# Designing a nanobody against ribosomal protein uS8

The target is small ribosomal subunit protein uS8 from Candidatus Berkelbacteria.

Target sequence: MNDPIADMFIQIQNAQNAQKKTLDVEFSKVKMAILNILKESQKINNFREIVDKRRPAVKKIEIELSQKGSLIKRISRPGRRVYVSGSRIPRPKSPRGLLILSTSEGMMTGEEARKKGLGGEIIGEVI

Starting nanobody, numbered sequentially along the chain: EVQLQASGGGLVQAGGSLRLSCAASRSISSLDLLGWYRQAPGKQRELVASIFRSGATNYPDSVKGRFAISRDNAENTVYLQMNSLKPEDTAVYYCNTRDDDLNHFWGQGTQVTVSS

Co-folded model of the target and the binder:
């Protein structure tokens, strides 16, 4: 089963390991929402929507990578989805980590979802 | 690309019940989140009920215990059972769905009027 979110996490890991400053990925609304959380949590420096010069109708996202590498794990997968209630949101495994949840009120961190009492799908974890 | 058709609205006396239906043009088993929203004149649209693919539901305090969302995957239909209706429940009710790509699809509204 295709998993573009997991693919982006791998691309970020590989680019960080290669000490690249930027990385381009295919555009999606889900990726934009995840990247916004990563930027707000200082796990990446920035991101922006761009067009592919060779194929201007194709939208991409340019990700500006942080010098601090982070491990990003995929939790819920298209063939095996993981949901939690607002009262049962796990804590991150590391002190600087975070969970990324897709809730009825949008994509947010596990901490934000816990404060709002919102459950949802656990997209991934930053360690 | 998902067409939604809401029905079941009408006039009802306070304390009464009403059941709204929302038929989808394709399988709702492929949709992540299904919901009902309402909008009274001069107010912002607000969530009334939502249900995830998993069956997990969410309700605001204003309707909790009185309203129940459910889904019938075989009929591609989402329902909102509204009990103990109050005049402040008067609004246009909209069904909504969100797919796995965060695309939102809205149905036409159905008017619910609760008389005192």
């Amino acid at each position: 089963m295709n998993d573009p979110i997991a693919d982006m996490f791998i691309q970020i890991q590989n680019a960080q390991n290669a000490q690249k400053k930027t990385l381009d990925v295919e555009f999606s609304k889900v990726k934009m929402a995840i990247l916004n959380i990563l930027k707000e949590s200082q796990k990446i420096n920035n991101f922006r929507e761009i067009v592919d010069k060779r194929r201007p109708a194709v939208k991409k996202i340019e990700i500006e990578l942080s010098q601090k590498g982070s491990l990003i794990k995929r939790i819920s997968r298209p063939g095996r989805r993981v949901y939690v209630s607002g009262s049962r949101i796990p804590r991150p495994k590391s002190p600087r980590g975070l969970l990324i949840l897709s809730t009825s009120e949008g994509m947010m961190t596990g901490e934000e979802a816990r404060k709002k009492g919102l459950g949802g799908e656990i997209i991934g974890e930053v360690i | 690309e998902v067409q939604l058709q809401a029905s079941g609205g009408g006039l009802v006396q306070a304390g009464g019940s009403l059941r709204l239906s929302c038929a989808a043009s394709r399988s709702i088993s492929s949709l992540d989140l299904l919901g009902w929203y309402r909008q009274a004149p001069g107010k912002q649209r607000e969530l009334v009920a939502s249900i995830f693919r998993s069956g997990a539901t969410n309700y605001p305090d204003s309707v909790k215990g009185r309203f129940a969302i459910s889904r019938d995957n075989a009929e591609n239909t989402v329902y909102l059972q509204m009990n103990s209706l109050k005049p402040e429940d008067t609004a246009v009710y909209y069904c909504n769905t969100r797919d796995d790509d965060l695309n939102h699809f809205w149905g036409q509204g159905t008017q619910v009027t609760v008389s005192s």

Nothing here has been tested in the lab, and every structure and effect on binding is a model's prediction.

Candidate 1. The model suggests that tyrosine in place of the binder's Asp101 leaves affinity far lower than before. Asp101, in CDR3, only grazes Lys29 and Val30 on a target helix, and with tyrosine there the nanobody cannot be placed reliably. So light a contact does not explain the loss, though the aspartate may help shape the loop. The starting design remains the baseline.

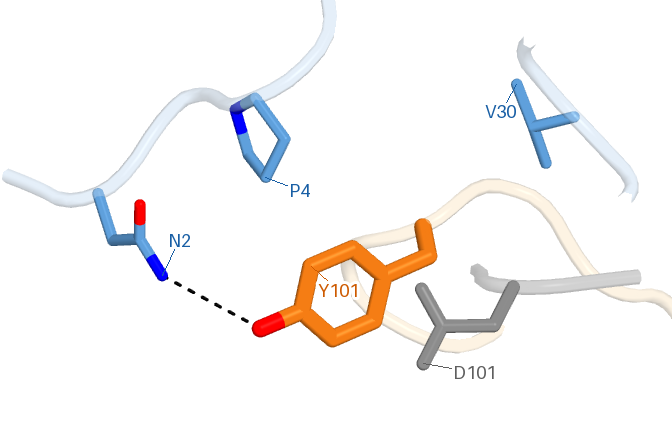
Tyrosine in place of Asp101 near the target's Asn2, Pro4 and Val30, with the old side chain gray, the new one orange and target residues blue. Only one of the repeated predictions is pictured each time, with dashes for its possible hydrogen bonds; the text goes by what most predictions agree on, which may be fewer bonds.

Candidate 2. With asparagine in place of Asp101 and methionine in place of Leu102, the binder's predicted hold on the target is weaker. Leu102 rests against the target's Lys29 and Val30, and the variant has no dependable pose. Both substitutions look mild, but one removes a charge and the other swaps a branched side chain for a more flexible one. Either could be responsible, and neither is kept.

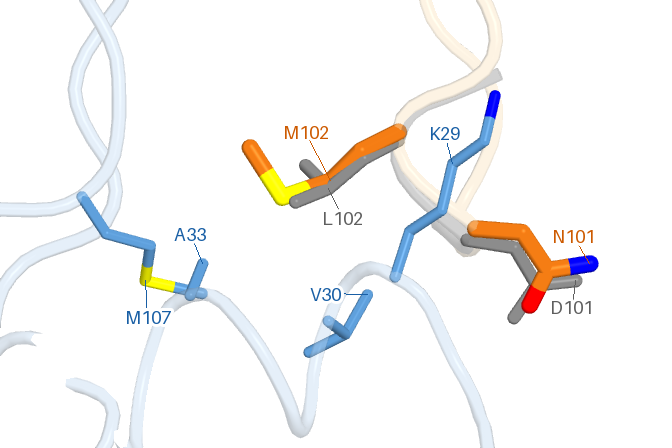
Asparagine in place of Asp101 and methionine in place of Leu102, with the target's Lys29, Val30, Ala33 and Met107.

Candidate 3. After methionine goes in place of Leu33 in CDR1 and asparagine in place of Arg53 in CDR2, the binder is expected to lose affinity. Leu33 lies against the target's Ser104, while Arg53 sits near the target's Arg81, another positive charge. Removing that repulsion might seem helpful, but the pair leaves the binding pose uncertain. The baseline stands.

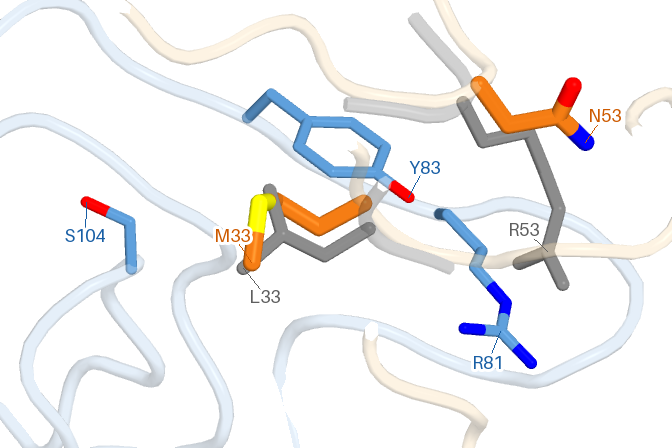
Methionine in place of Leu33 and asparagine in place of Arg53, with the target's Arg81, Tyr83 and Ser104.

Candidate 4. For phenylalanine in place of Ala56 and glutamate in place of Asn58, both in CDR2, computed affinity is higher than the baseline's. Ala56 has no consistent partner, whereas the new ring reaches Tyr83 and Val84 on a target strand. Asn58 only brushes the target's Ser104 and Leu118, while the longer glutamate hydrogen bonds to the backbone of its Gly86. Together these gains appear to outweigh two losses: the binder's Phe52 leaves Thr103, and its Asp100 gives up a salt bridge to Arg81. This becomes the baseline.

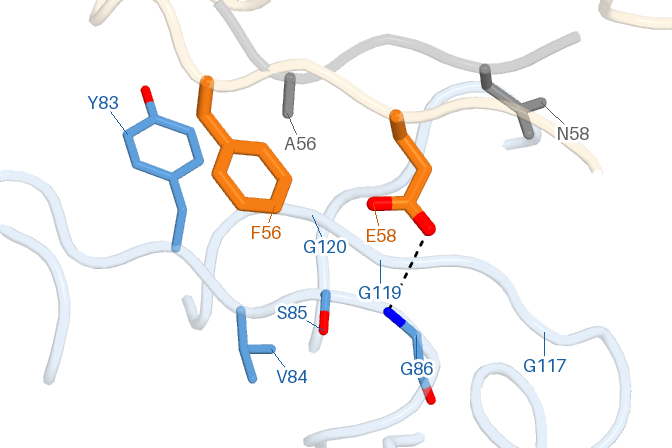
Phenylalanine in place of Ala56 and glutamate in place of Asn58, with target residues including Tyr83, Val84, Gly86 and Gly119.

Candidate 5. Valine in place of Asp101 with threonine in place of Asn103 sharply diminishes predicted affinity. In the baseline, Asn103 hydrogen bonds to the target's Lys29 and Asp101 just skims it. The variant finds no clear seat on the target. Threonine may be too short to keep that bond, but Asp101 has changed too, so the cause is open. Both are dropped.

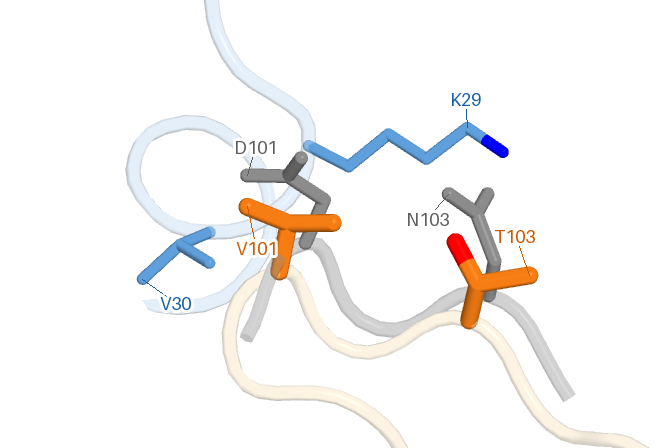
Valine in place of Asp101 and threonine in place of Asn103, beside the target's Lys29 and Val30.

Candidate 6. With arginine in place of Leu102, modelled binding is severely impaired. Leucine makes a nonpolar contact with the target's Val30, and with arginine the model cannot settle on a complex. A long, positive side chain is probably a poor partner for valine, especially with the target's Lys29 next door. Leu102 stays.

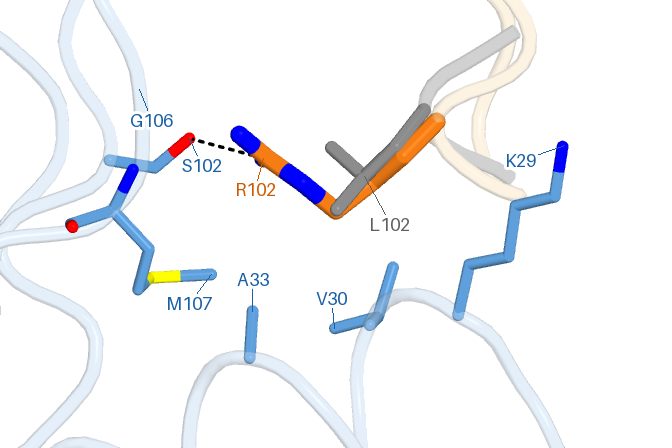
Arginine in place of Leu102, with target residues including Lys29, Val30, Ala33 and Met107.

Candidate 7. The model suggests that valine in place of Phe52, together with tryptophan in place of Asp101, leaves affinity much lower. Phe52 lies against the target's Tyr83 and Gly120, a surface that the small valine would probably struggle to cover. But Asp101, at the edge of the target's Lys29, is also replaced, and there is no trustworthy pose to separate the effects. The baseline is unchanged.

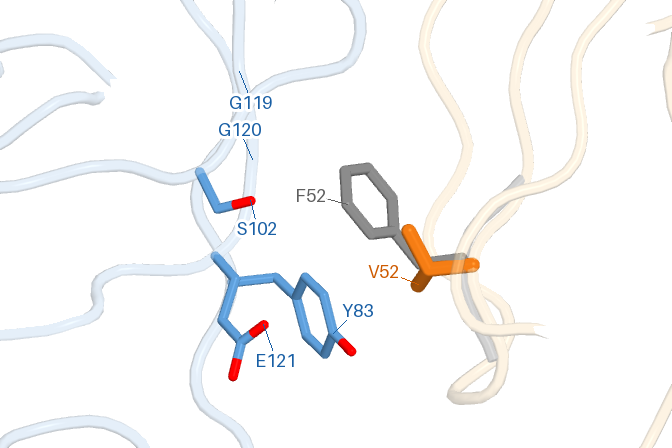
Valine in place of Phe52, laid onto the earlier design's pose, with target residues including Tyr83, Gly119 and Gly120.

Candidate 8. In the variant with leucine in place of Phe52 and tryptophan in place of Phe56, the predicted hold is far weaker. Both original rings touch the target's Tyr83, with Phe52 also meeting Gly120 and Phe56 meeting Val84. The new pair yields no convincing arrangement. Both positions stay hydrophobic, which suggests that shape matters at one or both. Neither substitution is kept.

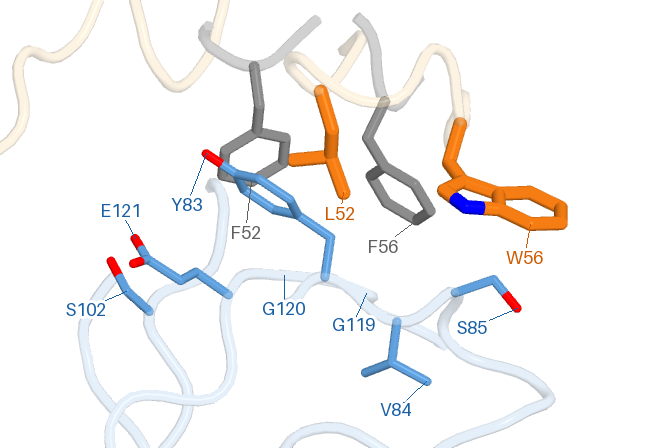
Leucine in place of Phe52 and tryptophan in place of Phe56, with target residues including Tyr83, Val84 and Gly120.

Candidate 9. After arginine goes in place of Ser54 and glutamate in place of Phe56, a large loss in affinity is expected. Ser54 sits against the target's Tyr83, and Phe56 covers Tyr83 and Val84. The variant's position on the target is unresolved. Putting charges on this largely nonpolar patch could be costly, since they must shed water to get there. The baseline holds.

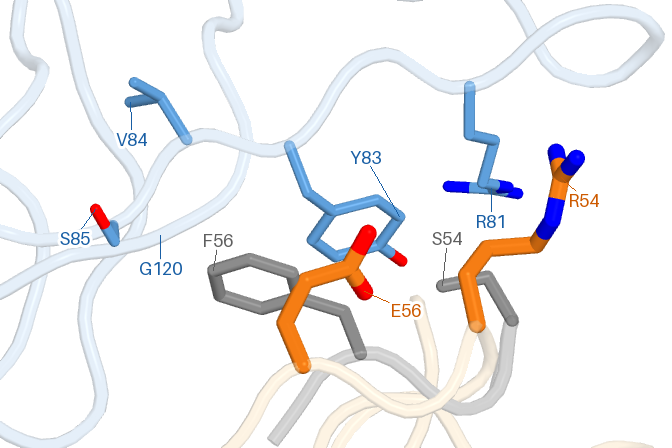
Arginine in place of Ser54 and glutamate in place of Phe56, with target residues including Arg81, Tyr83 and Val84.

Candidate 10. For aspartate in place of Ser54 and leucine in place of Glu58, computed affinity is far below the baseline's. Aspartate would bring a charge up to the target's Tyr83, and leucine's side chain cannot make glutamate's hydrogen bond to the Gly86 backbone. No reliable pose emerges to show which matters more, and both are discarded.

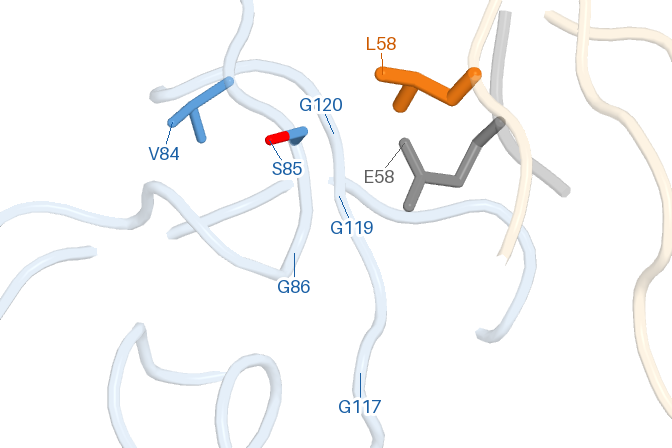
Leucine in place of Glu58, with target residues including Ser85, Gly86, Gly117 and Gly119.

Candidate 11. Leucine in place of Ser50 with asparagine in place of Glu58 greatly diminishes predicted affinity. Ser50, in CDR2, makes only faint contact with the target's Ser104, and a leucine there may be too bulky. Returning to asparagine could also cost the bond to the target's Gly86. The docking is too uncertain to confirm either idea, and the baseline stays.

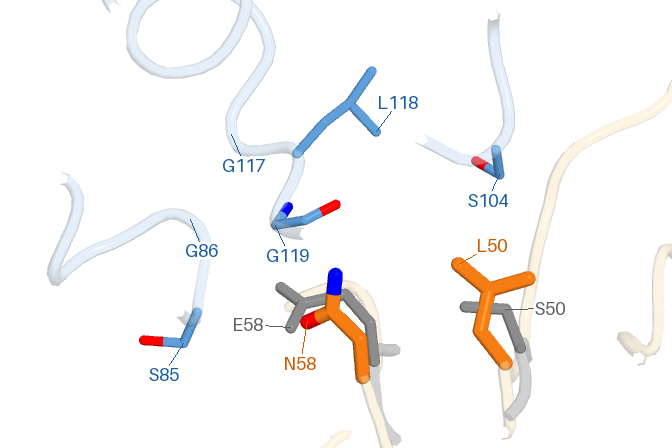
Leucine in place of Ser50 and asparagine in place of Glu58, with target residues including Gly86, Ser104 and Leu118.

Candidate 12. With asparagine in place of Arg98 and histidine in place of Leu102, modelled binding is heavily impaired. Arg98 reaches from CDR3 to hydrogen bond with the target's Ser102 and the backbone of Thr103, a distance asparagine is unlikely to span. Histidine also makes the partner of the target's Val30 more polar. The model finds no well-defined complex, and the pair is set aside.

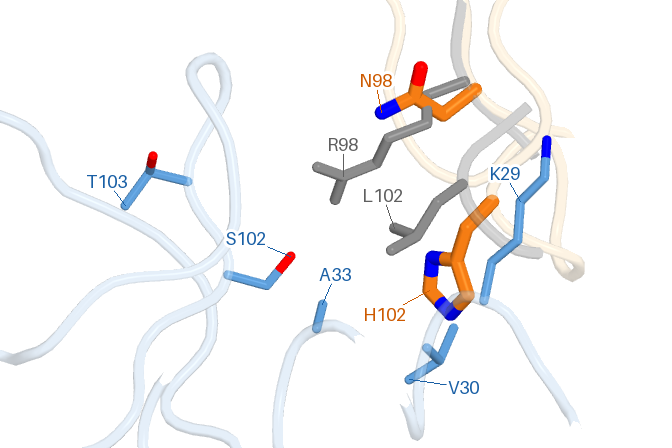
Asparagine in place of Arg98 and histidine in place of Leu102, laid onto the earlier design's pose, with target residues including Val30, Ser102 and Thr103.

Candidate 13. The model suggests that proline in place of Ser54 leaves affinity higher than before. Proline lies against the target's Tyr83 just as serine does, but its compact, uncharged ring may suit the aromatic surface better and stiffen CDR2. Nearby, the binder's Asp32 gains a hydrogen bond to Tyr83, Phe52 reaches Ser104 and Arg53 leans on Arg81, although Glu58 lets go of Gly86. Pro54 joins the baseline.

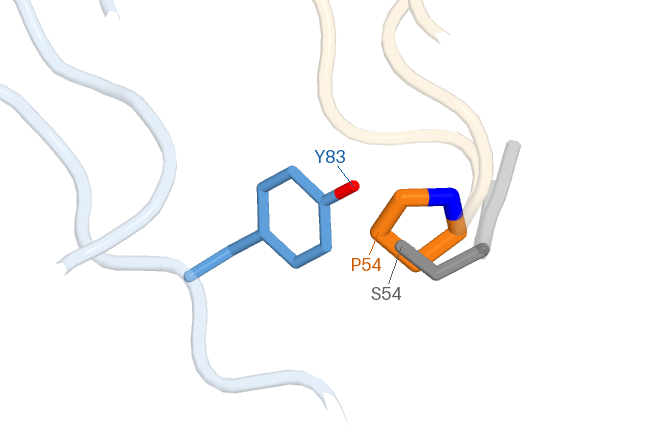
Proline in place of Ser54, beside the target's Tyr83.

Candidate 14. In the variant with proline in place of Asp32 and tryptophan in place of Phe52, the predicted hold is much stronger. Proline, in CDR1, only grazes the target's Tyr83 and gives up aspartate's hydrogen bond to it, but it also removes a negative charge near the target's Glu121. Tryptophan keeps phenylalanine's contacts with Tyr83, Ser104 and Gly120 and spreads onto Thr103 and Gly119. Glycines leave the backbone exposed, which plausibly suits a broad, flat ring. The binder's Arg53 moves from Arg81 to Tyr83, and its Asp100 settles against Arg81, though close to the like-charged Glu121. The two substitutions share the credit and form the new baseline.

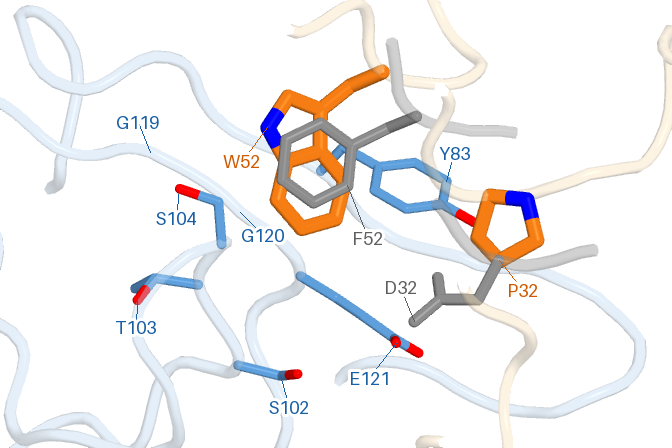
Proline in place of Asp32 and tryptophan in place of Phe52, with target residues including Tyr83, Thr103, Ser104, Gly119, Gly120 and Glu121.

Candidate 15. After aspartate goes in place of Asn103, the binder is expected to roughly match the baseline in affinity. The hydrogen bond to the target's Lys29 becomes a salt bridge. That sounds like an upgrade, but the attraction may be offset by the cost of drawing charged groups out of water. Asn103 is retained.

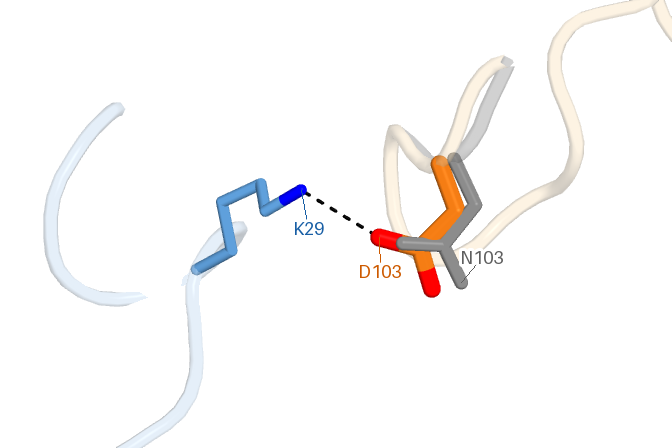
Aspartate in place of Asn103, beside the target's Lys29.

Candidate 16. For asparagine in place of Glu58, computed affinity is lower than the baseline's. By now Glu58 rests on the target's Leu118 and hydrogen bonds to the Gly119 backbone. Asparagine does both and adds a bond to the Gly117 backbone, while the binder's Phe56 picks up Gly120. These contacts do not account for the decline, and Glu58 stays.

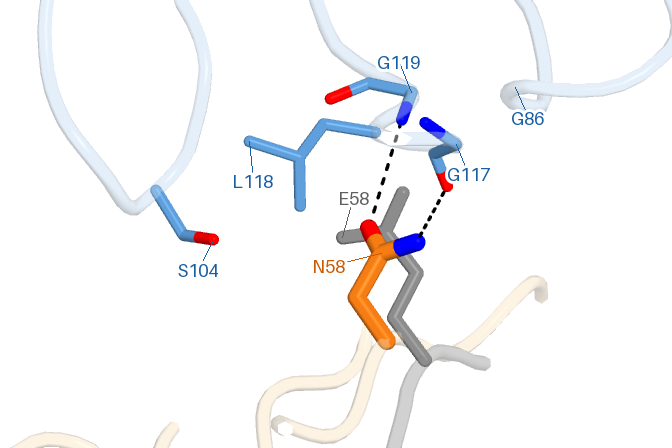
Asparagine in place of Glu58, with target residues including Gly117, Leu118 and Gly119.

Candidate 17. Aspartate in place of Pro32 with histidine in place of Arg53 sharply diminishes predicted affinity. The restored aspartate forms a salt bridge with the target's Arg81 but again sits near Glu121, and histidine only brushes the Tyr83 that arginine lay against. The binder's Asp100 no longer presses on Arg81 or sits near Glu121. Glu58 adds packing against Gly119, and Asp101 gains contacts with the target's Ser28 and Lys29 backbone. The charge at position 32 or the thinner cover on Tyr83 may outweigh those gains. Neither substitution is kept.

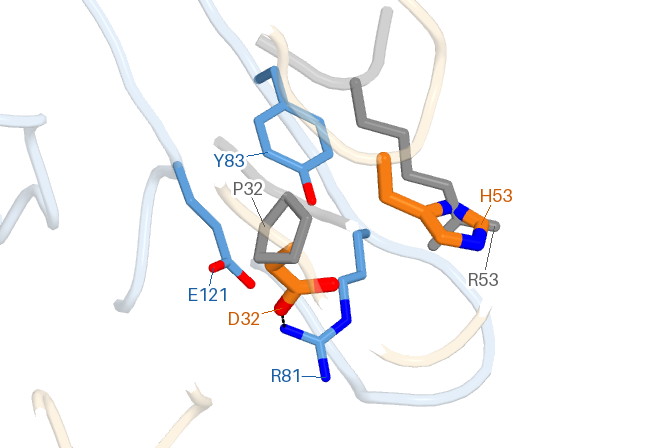
Aspartate in place of Pro32 and histidine in place of Arg53, with the target's Arg81, Tyr83 and Glu121.

The best design overall is candidate 14, which carries Pro32, Trp52, Pro54, Phe56 and Glu58. It has a confidently modelled interface and is predicted to bind far better than the starting nanobody.

Its sequence: EVQLQASGGGLVQAGGSLRLSCAASRSISSLPLLGWYRQAPGKQRELVASIWRPGFTEYPDSVKGRFAISRDNAENTVYLQMNSLKPEDTAVYYCNTRDDDLNHFWGQGTQVTVSS

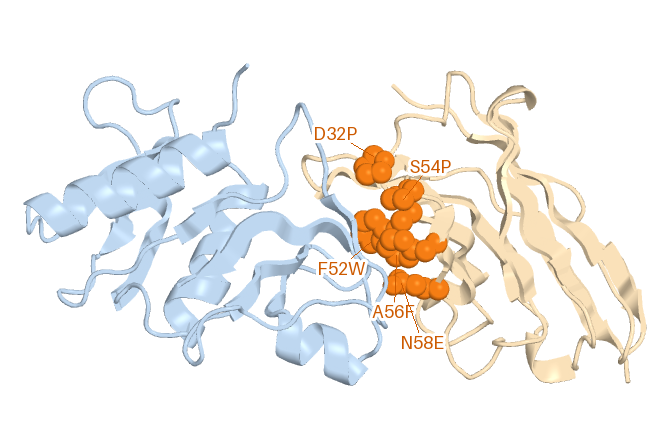
The whole final complex, with the target pale blue, the binder pale orange and the side chains that differ from the start as orange spheres.

The predictions favor a binder that uses CDR2 to cover the target's Tyr83 and the surface around Gly119 and Gly120. That means a broad aromatic at binder position 52, with tryptophan in the best design, and Arg53 and a compact proline at 54 against Tyr83. Phenylalanine at 56 ends up on Val84, Ser85 and Gly119, and glutamate is preferred to asparagine at 58, beside Leu118 and the Gly119 backbone. In CDR1, the favored design has an uncharged proline at 32 and keeps Leu33 on the target's Ser104.

In CDR3, the predictions favor keeping Arg98 for hydrogen bonds to the target's Ser102 and Thr103, Asp100 for a salt bridge to Arg81, and a nonpolar leucine at 102 against Val30. Either asparagine or aspartate at 103 can serve the target's Lys29.

The clearest things to avoid are tyrosine at 101 and arginine at 102, each of which causes a large predicted loss alone. Asp101 is best left as it is despite its slight contact, since every candidate that replaces it fares worse. Smaller side chains at 52, charges at 54 or 56, bulk at 50 and an aspartate at 32 also look unfavorable, though that evidence comes only from paired substitutions.